The target is a DUF3024 domain-containing protein from Chitinophagaceae, possibly a single domain of it.

Target sequence: MCCGKSWVSHRYEQENLNECPFLFLQSMAFTSEQIDSITTLMDVYIAARRPPEHMRAQLDLGWRFDGLSLFIFEIRPQWNDHSVILHHDFAKATWVESKKQWNIYWHRASGKWQVYEPLQWAGNLQRFLLEVTKDPHHCFRG

Starting nanobody, numbered sequentially along its chain: QVQLVETGGGLVQPGGSLRLSCTASGFTFNIEFVTWYRQAPGKQRELVAVIDTKGNGKNYTDSVRGRFTISRDNTKNMVYLQMNSLKPEDTAVYYCNVGLGFSWGQGTQVTVSS

Modelled complex:
């Protein structure tokens, strides 16, 4: 049992060995409505940015989420072995529920995710996607 | 800054239709997407539909798919939301948005009631 009734103000289970997953999981996962909204927008975004169909075997784009983070990535076959498909994440946005905002990161060549200083956060995904598309500082795909 | 004005709301019976309009004015931005959101009393704003710059890519959230149609007329700088088969659950203030700035328009009230 992960959660004593948090609706009880007494501290009978506050020293719980394990945190209650129900409340914690809600704060660490998107709701079905949020997933629907994110997917609705991201599918249109990727469709608008994918290369022409005849080029997609050599370079394509994808998106995914993992936890509260949204990733945008390039898809390429390995140069000398086309059976090996490489994904290169180049942009990340992480949802922060307490602030109702997306924190924005770019992927350094070192493999490190770094805060995107020119726009450290956005209140909606559209603003993040506009910044990734413009890429004015060449951080994402530069 | 871009100003967006929503019109076309009103009172309609269940099963009825409305066409909302969104007009952009003021500063001209490179508009990547136009979205419709709605907000029912006491609820957070939720996405309804999105259309890309050229009008070729469109998508909808599950609650409205098949009933609502988003479209745009770039010669008139307008975006539309055709709402068919309206339900009481569609009652909300509807807003359009382009993803820039923090300002929302006043929105347009849609009320679905017998």
């Amino acid at each position: 049992m992960c959660c004593g009734k948090s609706w009880v103000s007494h501290r009978y289970e506050q020293e719980n060995l394990n945190e209650c997953p129900f409340l914690f999981l809600q704060s660490m996962a998107f709701t079905s409505e949020q997933i629907d909204s994110i997917t609705t927008l991201m599918d249109v975004y990727i469709a608008a940015r994918r290369p022409p169909e005849h080029m997609r075997a050599q370079l394509d784009l994808g998106w995914r989420f993992d936890g509260l983070s949204l990733f945008i990535f390039e898809i390429r076959p390995q140069w000398n072995d086309h059976s090996v498909i490489l994904h290169h994440d180049f942009a990340k946005a992480t949802w922060v529920e307490s602030k109702k905002q997306w924190n924005i990161y770019w992927h350094r060549a070192s493999g490190k995710w770094q805060v995107y200083e020119p726009l450290q956060w956005a209140g909606n995904l559209q603003r993040f996607l506009l910044e990734v598309t413009k890429d004015p500082h060449h951080c994402f795909r530069g | 800054q871009v100003q967006l004005v929503e019109t076309g709301g009103g009172l309609v019976q269940p099963g009825g239709s409305l066409r909302l309009s969104c007009t952009a004015s003021g500063f001209t931005f490179n508009i990547e997407f136009v979205t419709w959101y709605r907000q029912a009393p006491g609820k957070q704003r939720e996405l309804v539909a999105v259309i890309d710059t050229k009008g070729n890519g469109k998508n909808y959230t599950d609650s409205v798919r098949g009933r609502f149609t988003i479209s745009r007329d770039n010669t008139k700088n307008m975006v539309y939301l055709q709402m068919n088969s309206l339900k009481p659950e569609d009652t909300a203030v509807y807003y359009c948005n382009v993803g820039l700035g923090f300002s929302w328009g006043q929105g347009t009230q849609v009320t679905v009631s017998s």

All structures and mutation effects described here come from computer predictions, and none has been measured.

## Trial 1: positions 59 and 100

Relative to the starting design, would N59→Y in CDR2 together with L100→I in CDR3 be expected to raise or lower binding?

Lower it, most likely, and by a lot. In the starting design, the binder's N59 rests on the target's T40 and hydrogen-bonds to its backbone, while the binder's L100 packs against the target's L130. The variant has no reliable bound pose, so its contacts cannot be read. Tyrosine may be too bulky to replace asparagine's close polar contact, or isoleucine may branch in an awkward place, but the two effects cannot be separated. The starting design remains the running best.

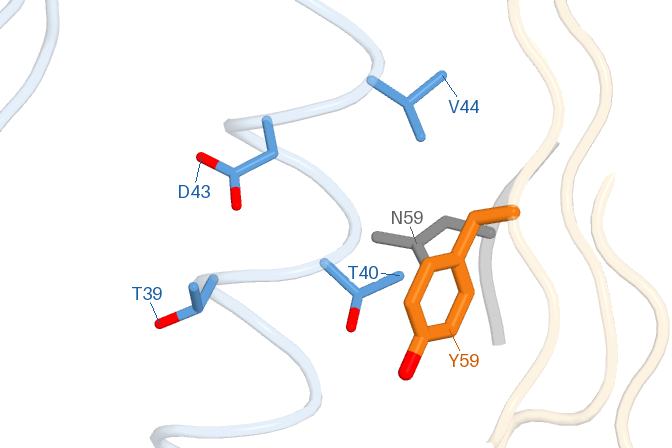
N59→Y near the target's T39, T40, D43 and V44, with the old side chain in gray, the new one in orange and target residues in blue. Throughout, dashed lines are the polar contacts of just the one model drawn; the description keeps to bonds found in a majority of the models.

## Trial 2: position 55

What would you expect G55→I, in CDR2, to do to the strength of binding, if anything?

Probably strengthen it. Glycine has no side chain and makes no consistent contact here, whereas isoleucine lies against the target's helical A47 and A48. Alanines leave a shallow nonpolar surface, and covering it with a hydrophobic side chain plausibly explains the gain. The binder's D52 also picks up contact with the target's A48 and a salt bridge to its R49. G55→I is carried forward.

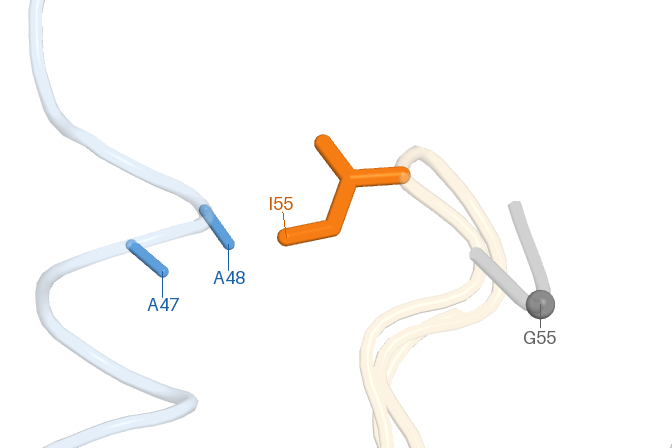
G55→I beside the target's A47 and A48, with the old binder laid onto the new pose.

## Trial 3: position 52

What is the predicted binding outcome of D52→A, also in CDR2?

An improvement. The aspartate's salt bridge to the target's R49 and its packing on A48 both go, and alanine only grazes the target's V44 and A48. The contacts alone do not explain the gain. One possibility is that holding a charged group against this nonpolar patch costs more in lost hydration than the salt bridge repays. D52→A joins the running best.

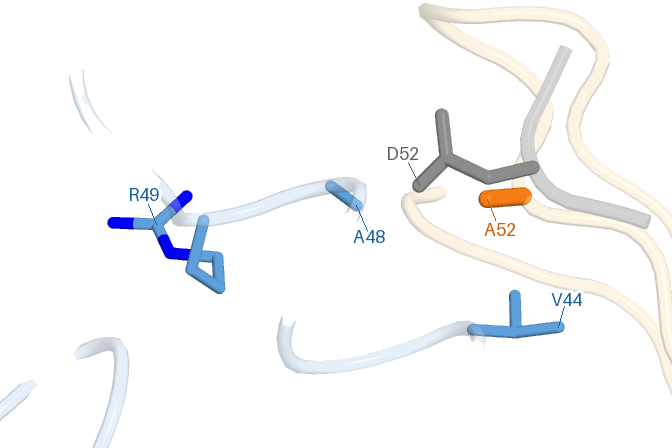
D52→A near the target's V44, A48 and R49.

## Trial 4: position 58

Relative to the running best, would the CDR2 mutation K58→A be expected to raise or lower binding?

Neither; it would likely leave binding about the same. Lysine only brushes the target's V44, and alanine does likewise. The long side chain and its positive charge seem to contribute little to the interface. The running best keeps K58.

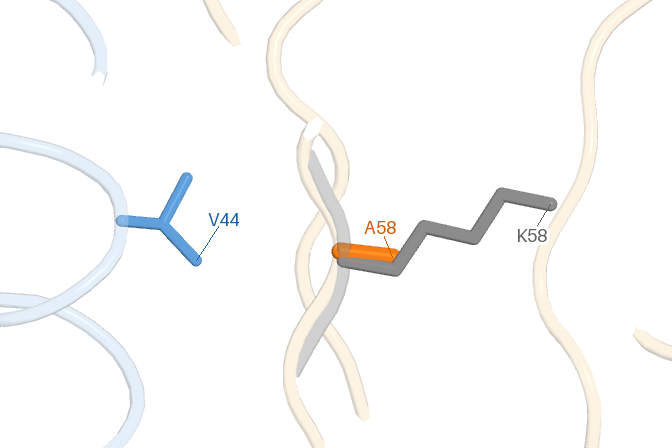
K58→A near the target's V44.

## Trial 5: position 102

How, if at all, would you expect F102→D in CDR3 to change binding strength?

It would probably strengthen it. Phenylalanine packs against the target's R127. Aspartate keeps that contact while adding a salt bridge to the same arginine and a hydrogen bond to the target's N124. A negative side chain complements these positive and polar neighbors, which may be why it does better than the ring. F102→D is carried forward.

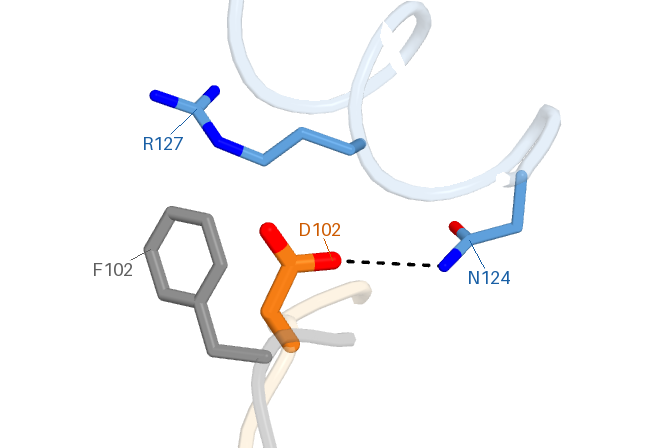
F102→D beside the target's N124 and R127.

## Trial 6: positions 52 and 55

What is the predicted outcome for binding when A52→N and I55→G are made together in CDR2?

A reduction. Glycine gives up isoleucine's packing on the target's A47 and A48. Asparagine at 52 just reaches the target's V44, where alanine lightly touches both V44 and A48. Other packing disappears too: the binder's F33, L47 and L100 lose the target's A48, L41 and Y45, respectively. Trial 2 suggests that removing the isoleucine is part of the cost, though asparagine's share is unknown. Neither mutation is kept.

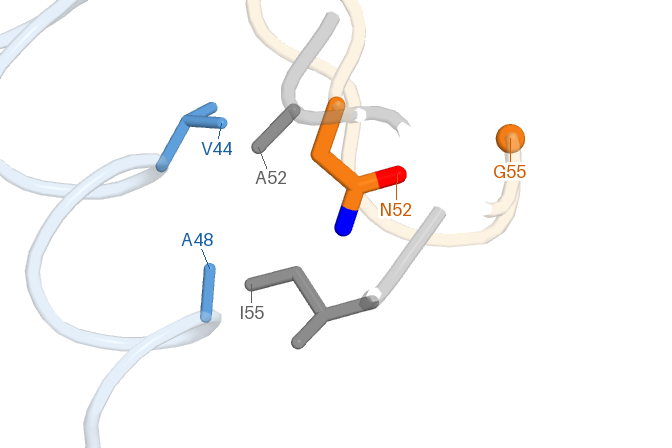
I55→G and A52→N near the target's V44 and A48, with the old binder laid onto the new pose.

## Trial 7: position 57

Would G57→I, in CDR2, be expected to raise or lower binding compared with the running best?

Most likely neither. Glycine makes only glancing contact with the target's V44. The new isoleucine packs on the target's A47, but the binder's I55 loses its own contact with that residue. One isoleucine seems simply to take over from the other, leaving little net benefit. G57 stays.

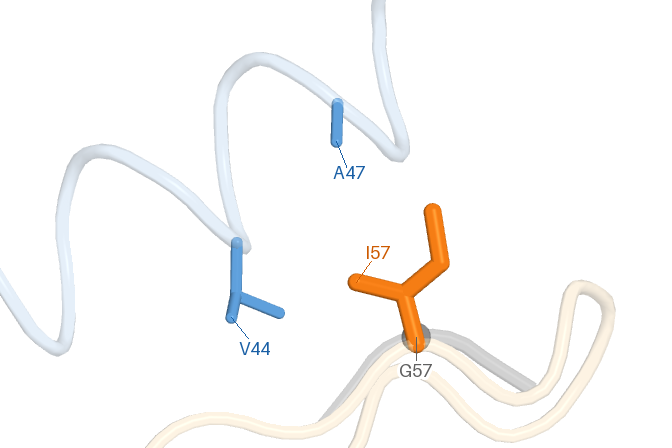
G57→I near the target's V44 and A47.

## Trial 8: position 54

What effect, if any, would you expect K54→R in CDR2 to have on binding?

Probably next to none. Lysine has no steady partner on the target, while arginine reaches the backbone of the target's A48 and donates a hydrogen bond. A bond made by such a flexible side chain may be worth little more than the bonds to water it replaces. The running best retains K54.

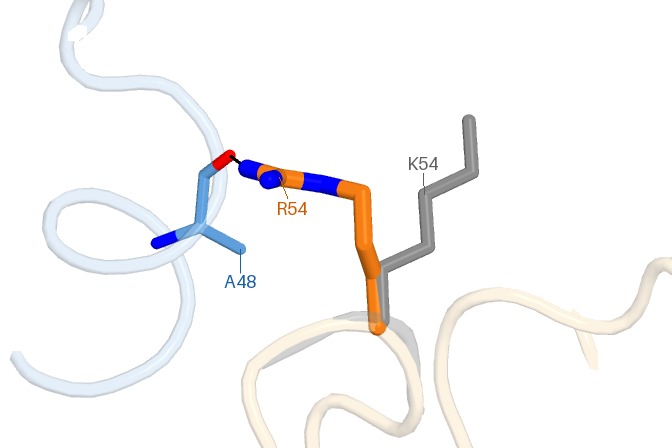
K54→R beside the target's A48.

## Trial 9: position 32

What is the predicted binding outcome of E32→D in CDR1?

No meaningful shift. Glutamate forms a salt bridge with the target's R49, whereas aspartate, one carbon shorter, holds no steady contact. The salt bridge between the binder's D102 and the target's R127 is lost as well. Neither pairing therefore looks essential, which cautions against crediting the gain in trial 5 to its salt bridge alone. E32 stays.

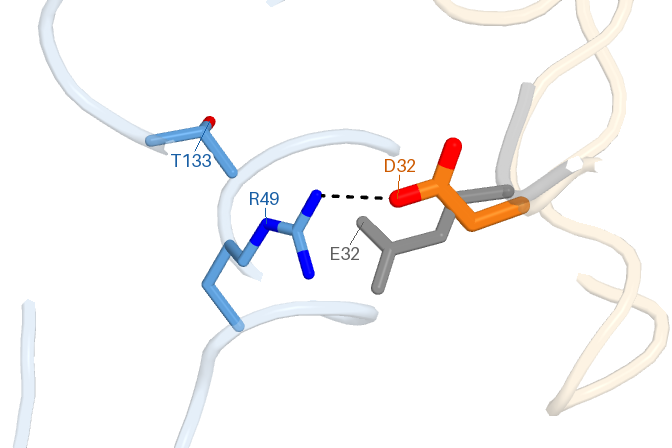
E32→D with the target's R49 and T133.

## Trial 10: positions 33 and 99

Relative to the running best, would F33→Y in CDR1 plus G99→R in CDR3 be expected to raise or lower binding?

Lower it sharply, most likely. Tyrosine packs on the same target residues as phenylalanine, V44, Y45 and A48, and arginine presses against the target's L130, which glycine only skims. However, the binder shifts on the target. Its framework Y37 loses both its hydrogen bond and its packing with the target's Q126, and its T61 comes off the target's T40.

The added hydroxyl or the large charged arginine could be hard to accommodate on these nonpolar surfaces, but the trial cannot say which. Both mutations are dropped.

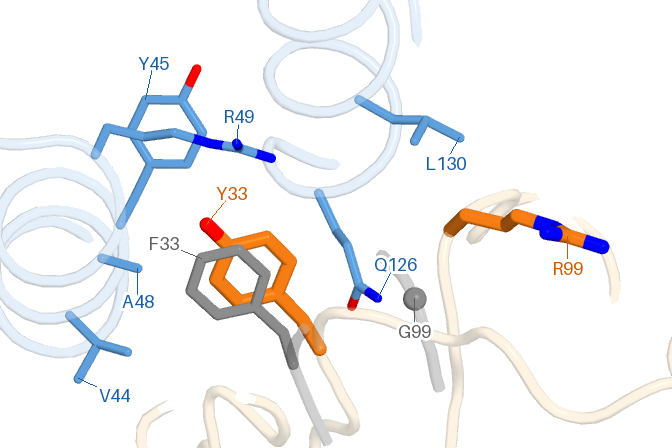
F33→Y and G99→R among the target's V44, Y45, A48, R49, Q126 and L130.

## Trial 11: position 59

What would you expect N59→S, in CDR2, to do to binding strength?

Probably weaken it. Asparagine hydrogen-bonds to the backbone of the target's T40 and packs on T40 and V44. Serine loses the bond and makes only faint contact with either residue. It is still polar but apparently too short, suggesting that this position needs both reach and a hydrogen-bonding group. N59 is retained.

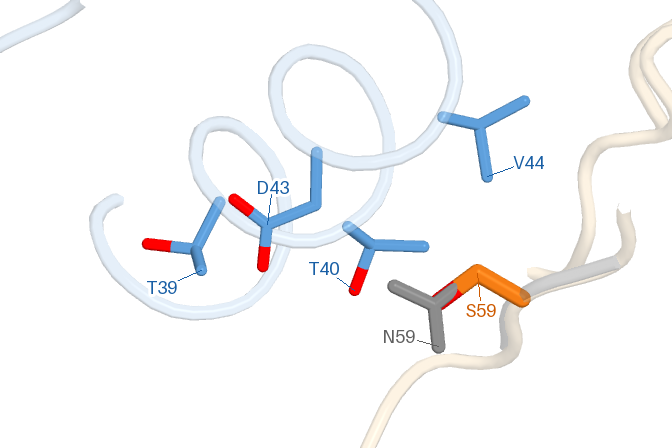
N59→S near the target's T39, T40, D43 and V44.

## Trial 12: positions 99 and 100

What is the predicted binding outcome of combining G99→N and L100→F in CDR3?

An improvement. In the running best, L100 sits against the target's Y45, Q126 and L129. Phenylalanine keeps those neighbors and also reaches the target's L41, while asparagine at 99, like glycine, only grazes the target's L130. The binder's N59 and D102 stop packing on the target's V44 and R127, respectively.

Fuller occupation of a largely hydrophobic pocket is a plausible explanation, although neither mutation is tested alone and asparagine could influence the loop's shape. Both are carried forward.

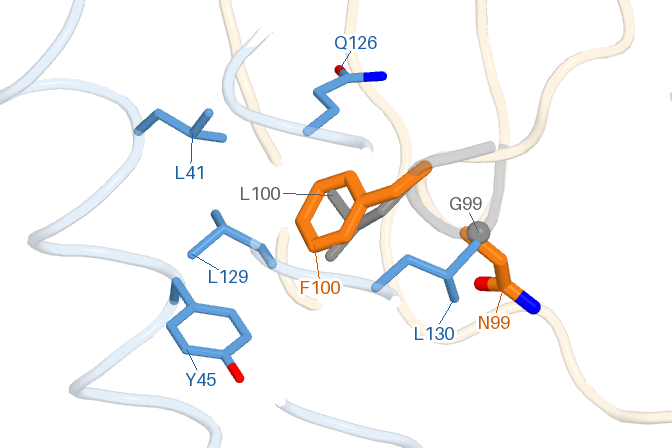
L100→F and G99→N among the target's L41, Y45, Q126, L129 and L130.

## Trial 13: positions 55 and 100

Against the running best, would I55→K in CDR2 with F100→Y in CDR3 be expected to raise or lower binding?

Lower it greatly, most likely. Lysine keeps isoleucine's contact with the target's A48 and hydrogen-bonds to the backbone of its R50, but gives up A47. Tyrosine leaves the pocket formed by the target's L41, Y45, Q126 and L129 and lies on L130 instead. The binder's Y37 stops packing on the target's Q126, and the binder's L47 trades the target's L41 for S37.

The pocket may have no place for a hydroxyl, and a charge may suit the alanine patch poorly. Their separate costs are unknown, and neither mutation is kept.

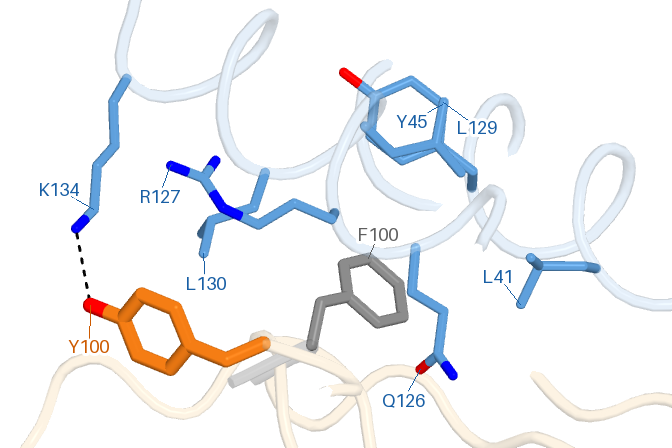
F100→Y with the target's L41, Y45, Q126, R127, L129, L130 and K134.

## Trial 14: position 100

What, if anything, would you expect F100→W in CDR3 to do to binding?

Probably weaken it. Tryptophan touches the same target residues as phenylalanine: L41, Y45, Q126 and L129. Around it, though, the binder's L47 and V50 lose the target's L41, with L47 now meeting the target's S37, and the binder's N97 loses its hydrogen bond to the target's Q126. The larger ring seems to fit only at its neighbors' expense. F100 stays.

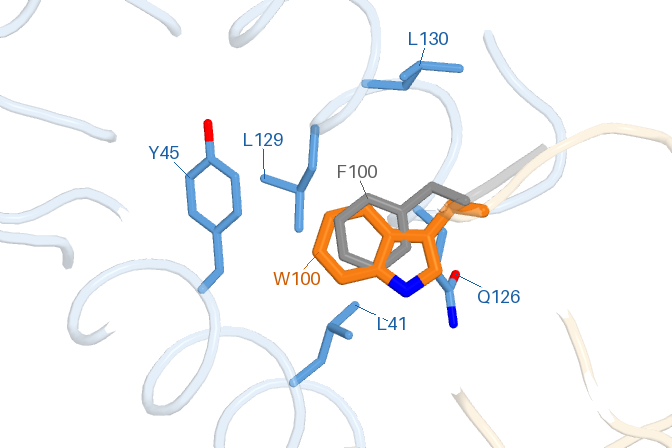
F100→W among the target's L41, Y45, Q126, L129 and L130.

## Trial 15: position 55

What is the predicted outcome for binding of I55→F in CDR2?

A reduction. Isoleucine covers the target's A47 and A48, while phenylalanine packs on A48 alone. The hydrogen bond from the binder's N97 to the target's Q126 also disappears. Hydrophobicity by itself seems insufficient here, and a branched aliphatic side chain may match the patch better than a flat ring. I55 is retained.

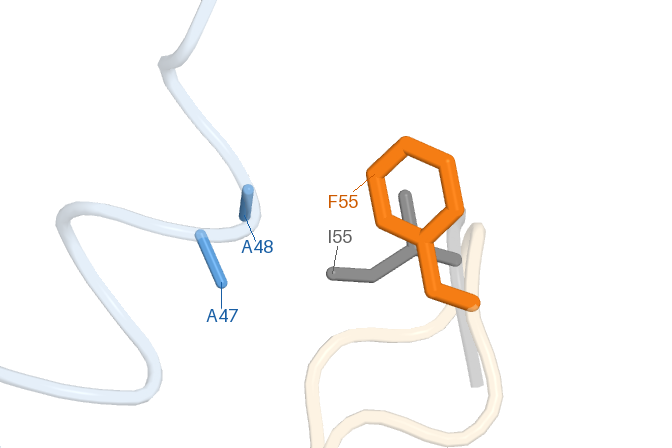
I55→F beside the target's A47 and A48.

## Trial 16: position 35

Relative to the running best, would T35→R in CDR1 be expected to raise or lower binding?

Lower it, most likely, and severely. Threonine hydrogen-bonds to the target's Q126, as do the binder's Y37 and N97. With arginine, no dependable bound pose emerges, so there are no new contacts to compare. A long, charged side chain probably cannot fit where the small threonine sits among these close polar partners. T35 stays.

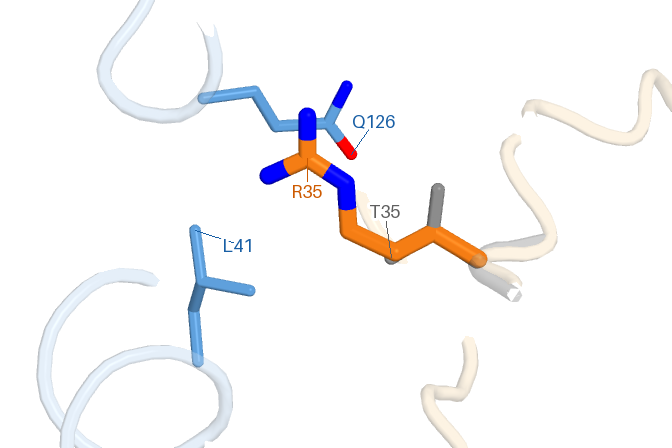
T35→R near the target's L41 and Q126, with the variant laid onto the earlier design's pose.

## The resulting design and its target

The overall best is the design from trial 12, carrying D52→A, G55→I, G99→N, L100→F and F102→D. It is predicted to bind far better than the starting nanobody, with a confidently modelled interface.

Final sequence: QVQLVETGGGLVQPGGSLRLSCTASGFTFNIEFVTWYRQAPGKQRELVAVIATKINGKNYTDSVRGRFTISRDNTKNMVYLQMNSLKPEDTAVYYCNVNFGDSWGQGTQVTVSS

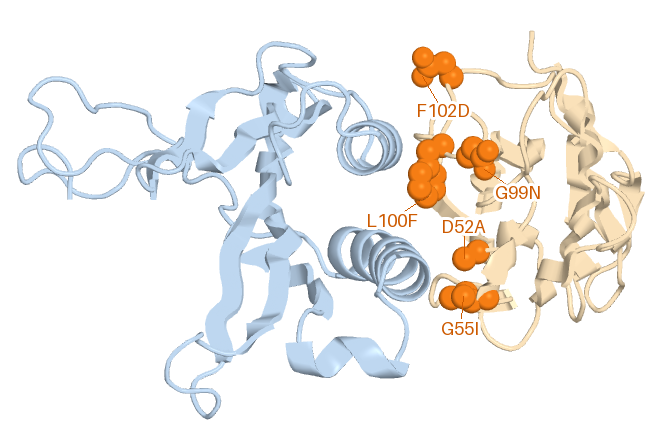
The whole final complex, with the target in pale blue, the binder in pale orange and side chains that differ from the start as orange spheres.

The predictions favor closely fitted nonpolar side chains over the target's helical surface. At binder position 100, phenylalanine suits the pocket of the target's L41, Y45, Q126 and L129. At 55, isoleucine covers the target's A47 and A48, and at nearby 52, alanine is preferred to aspartate. The binder's F33, L47 and V50 complete this packing across the target's T40, L41, V44, Y45 and A48.

They also favor keeping the compact polar contacts: the binder's T35, Y37 and N97 bond to the target's Q126, and its N59 bonds to the backbone of the target's T40. The binder's framework residues Y60, T61 and D62 hold the target's D36 and T40, though they are never varied. Aspartate is favored over phenylalanine at binder position 102, even though it is not among the final design's steady contacts.

The changes to avoid, by these predictions, are arginine at binder position 35, serine at 59, tryptophan at 100 and glycine or phenylalanine at 55. Tyrosine at 33, 59 or 100, isoleucine at 100, lysine at 55, arginine at 99 and asparagine at 52 appear only in unfavorable pairs, so their individual effects remain uncertain. The mutations tried at 32, 54, 57 and 58 make little predicted difference, and an extra contact is worth pursuing mainly when it leaves the surrounding packing and hydrogen bonds in place.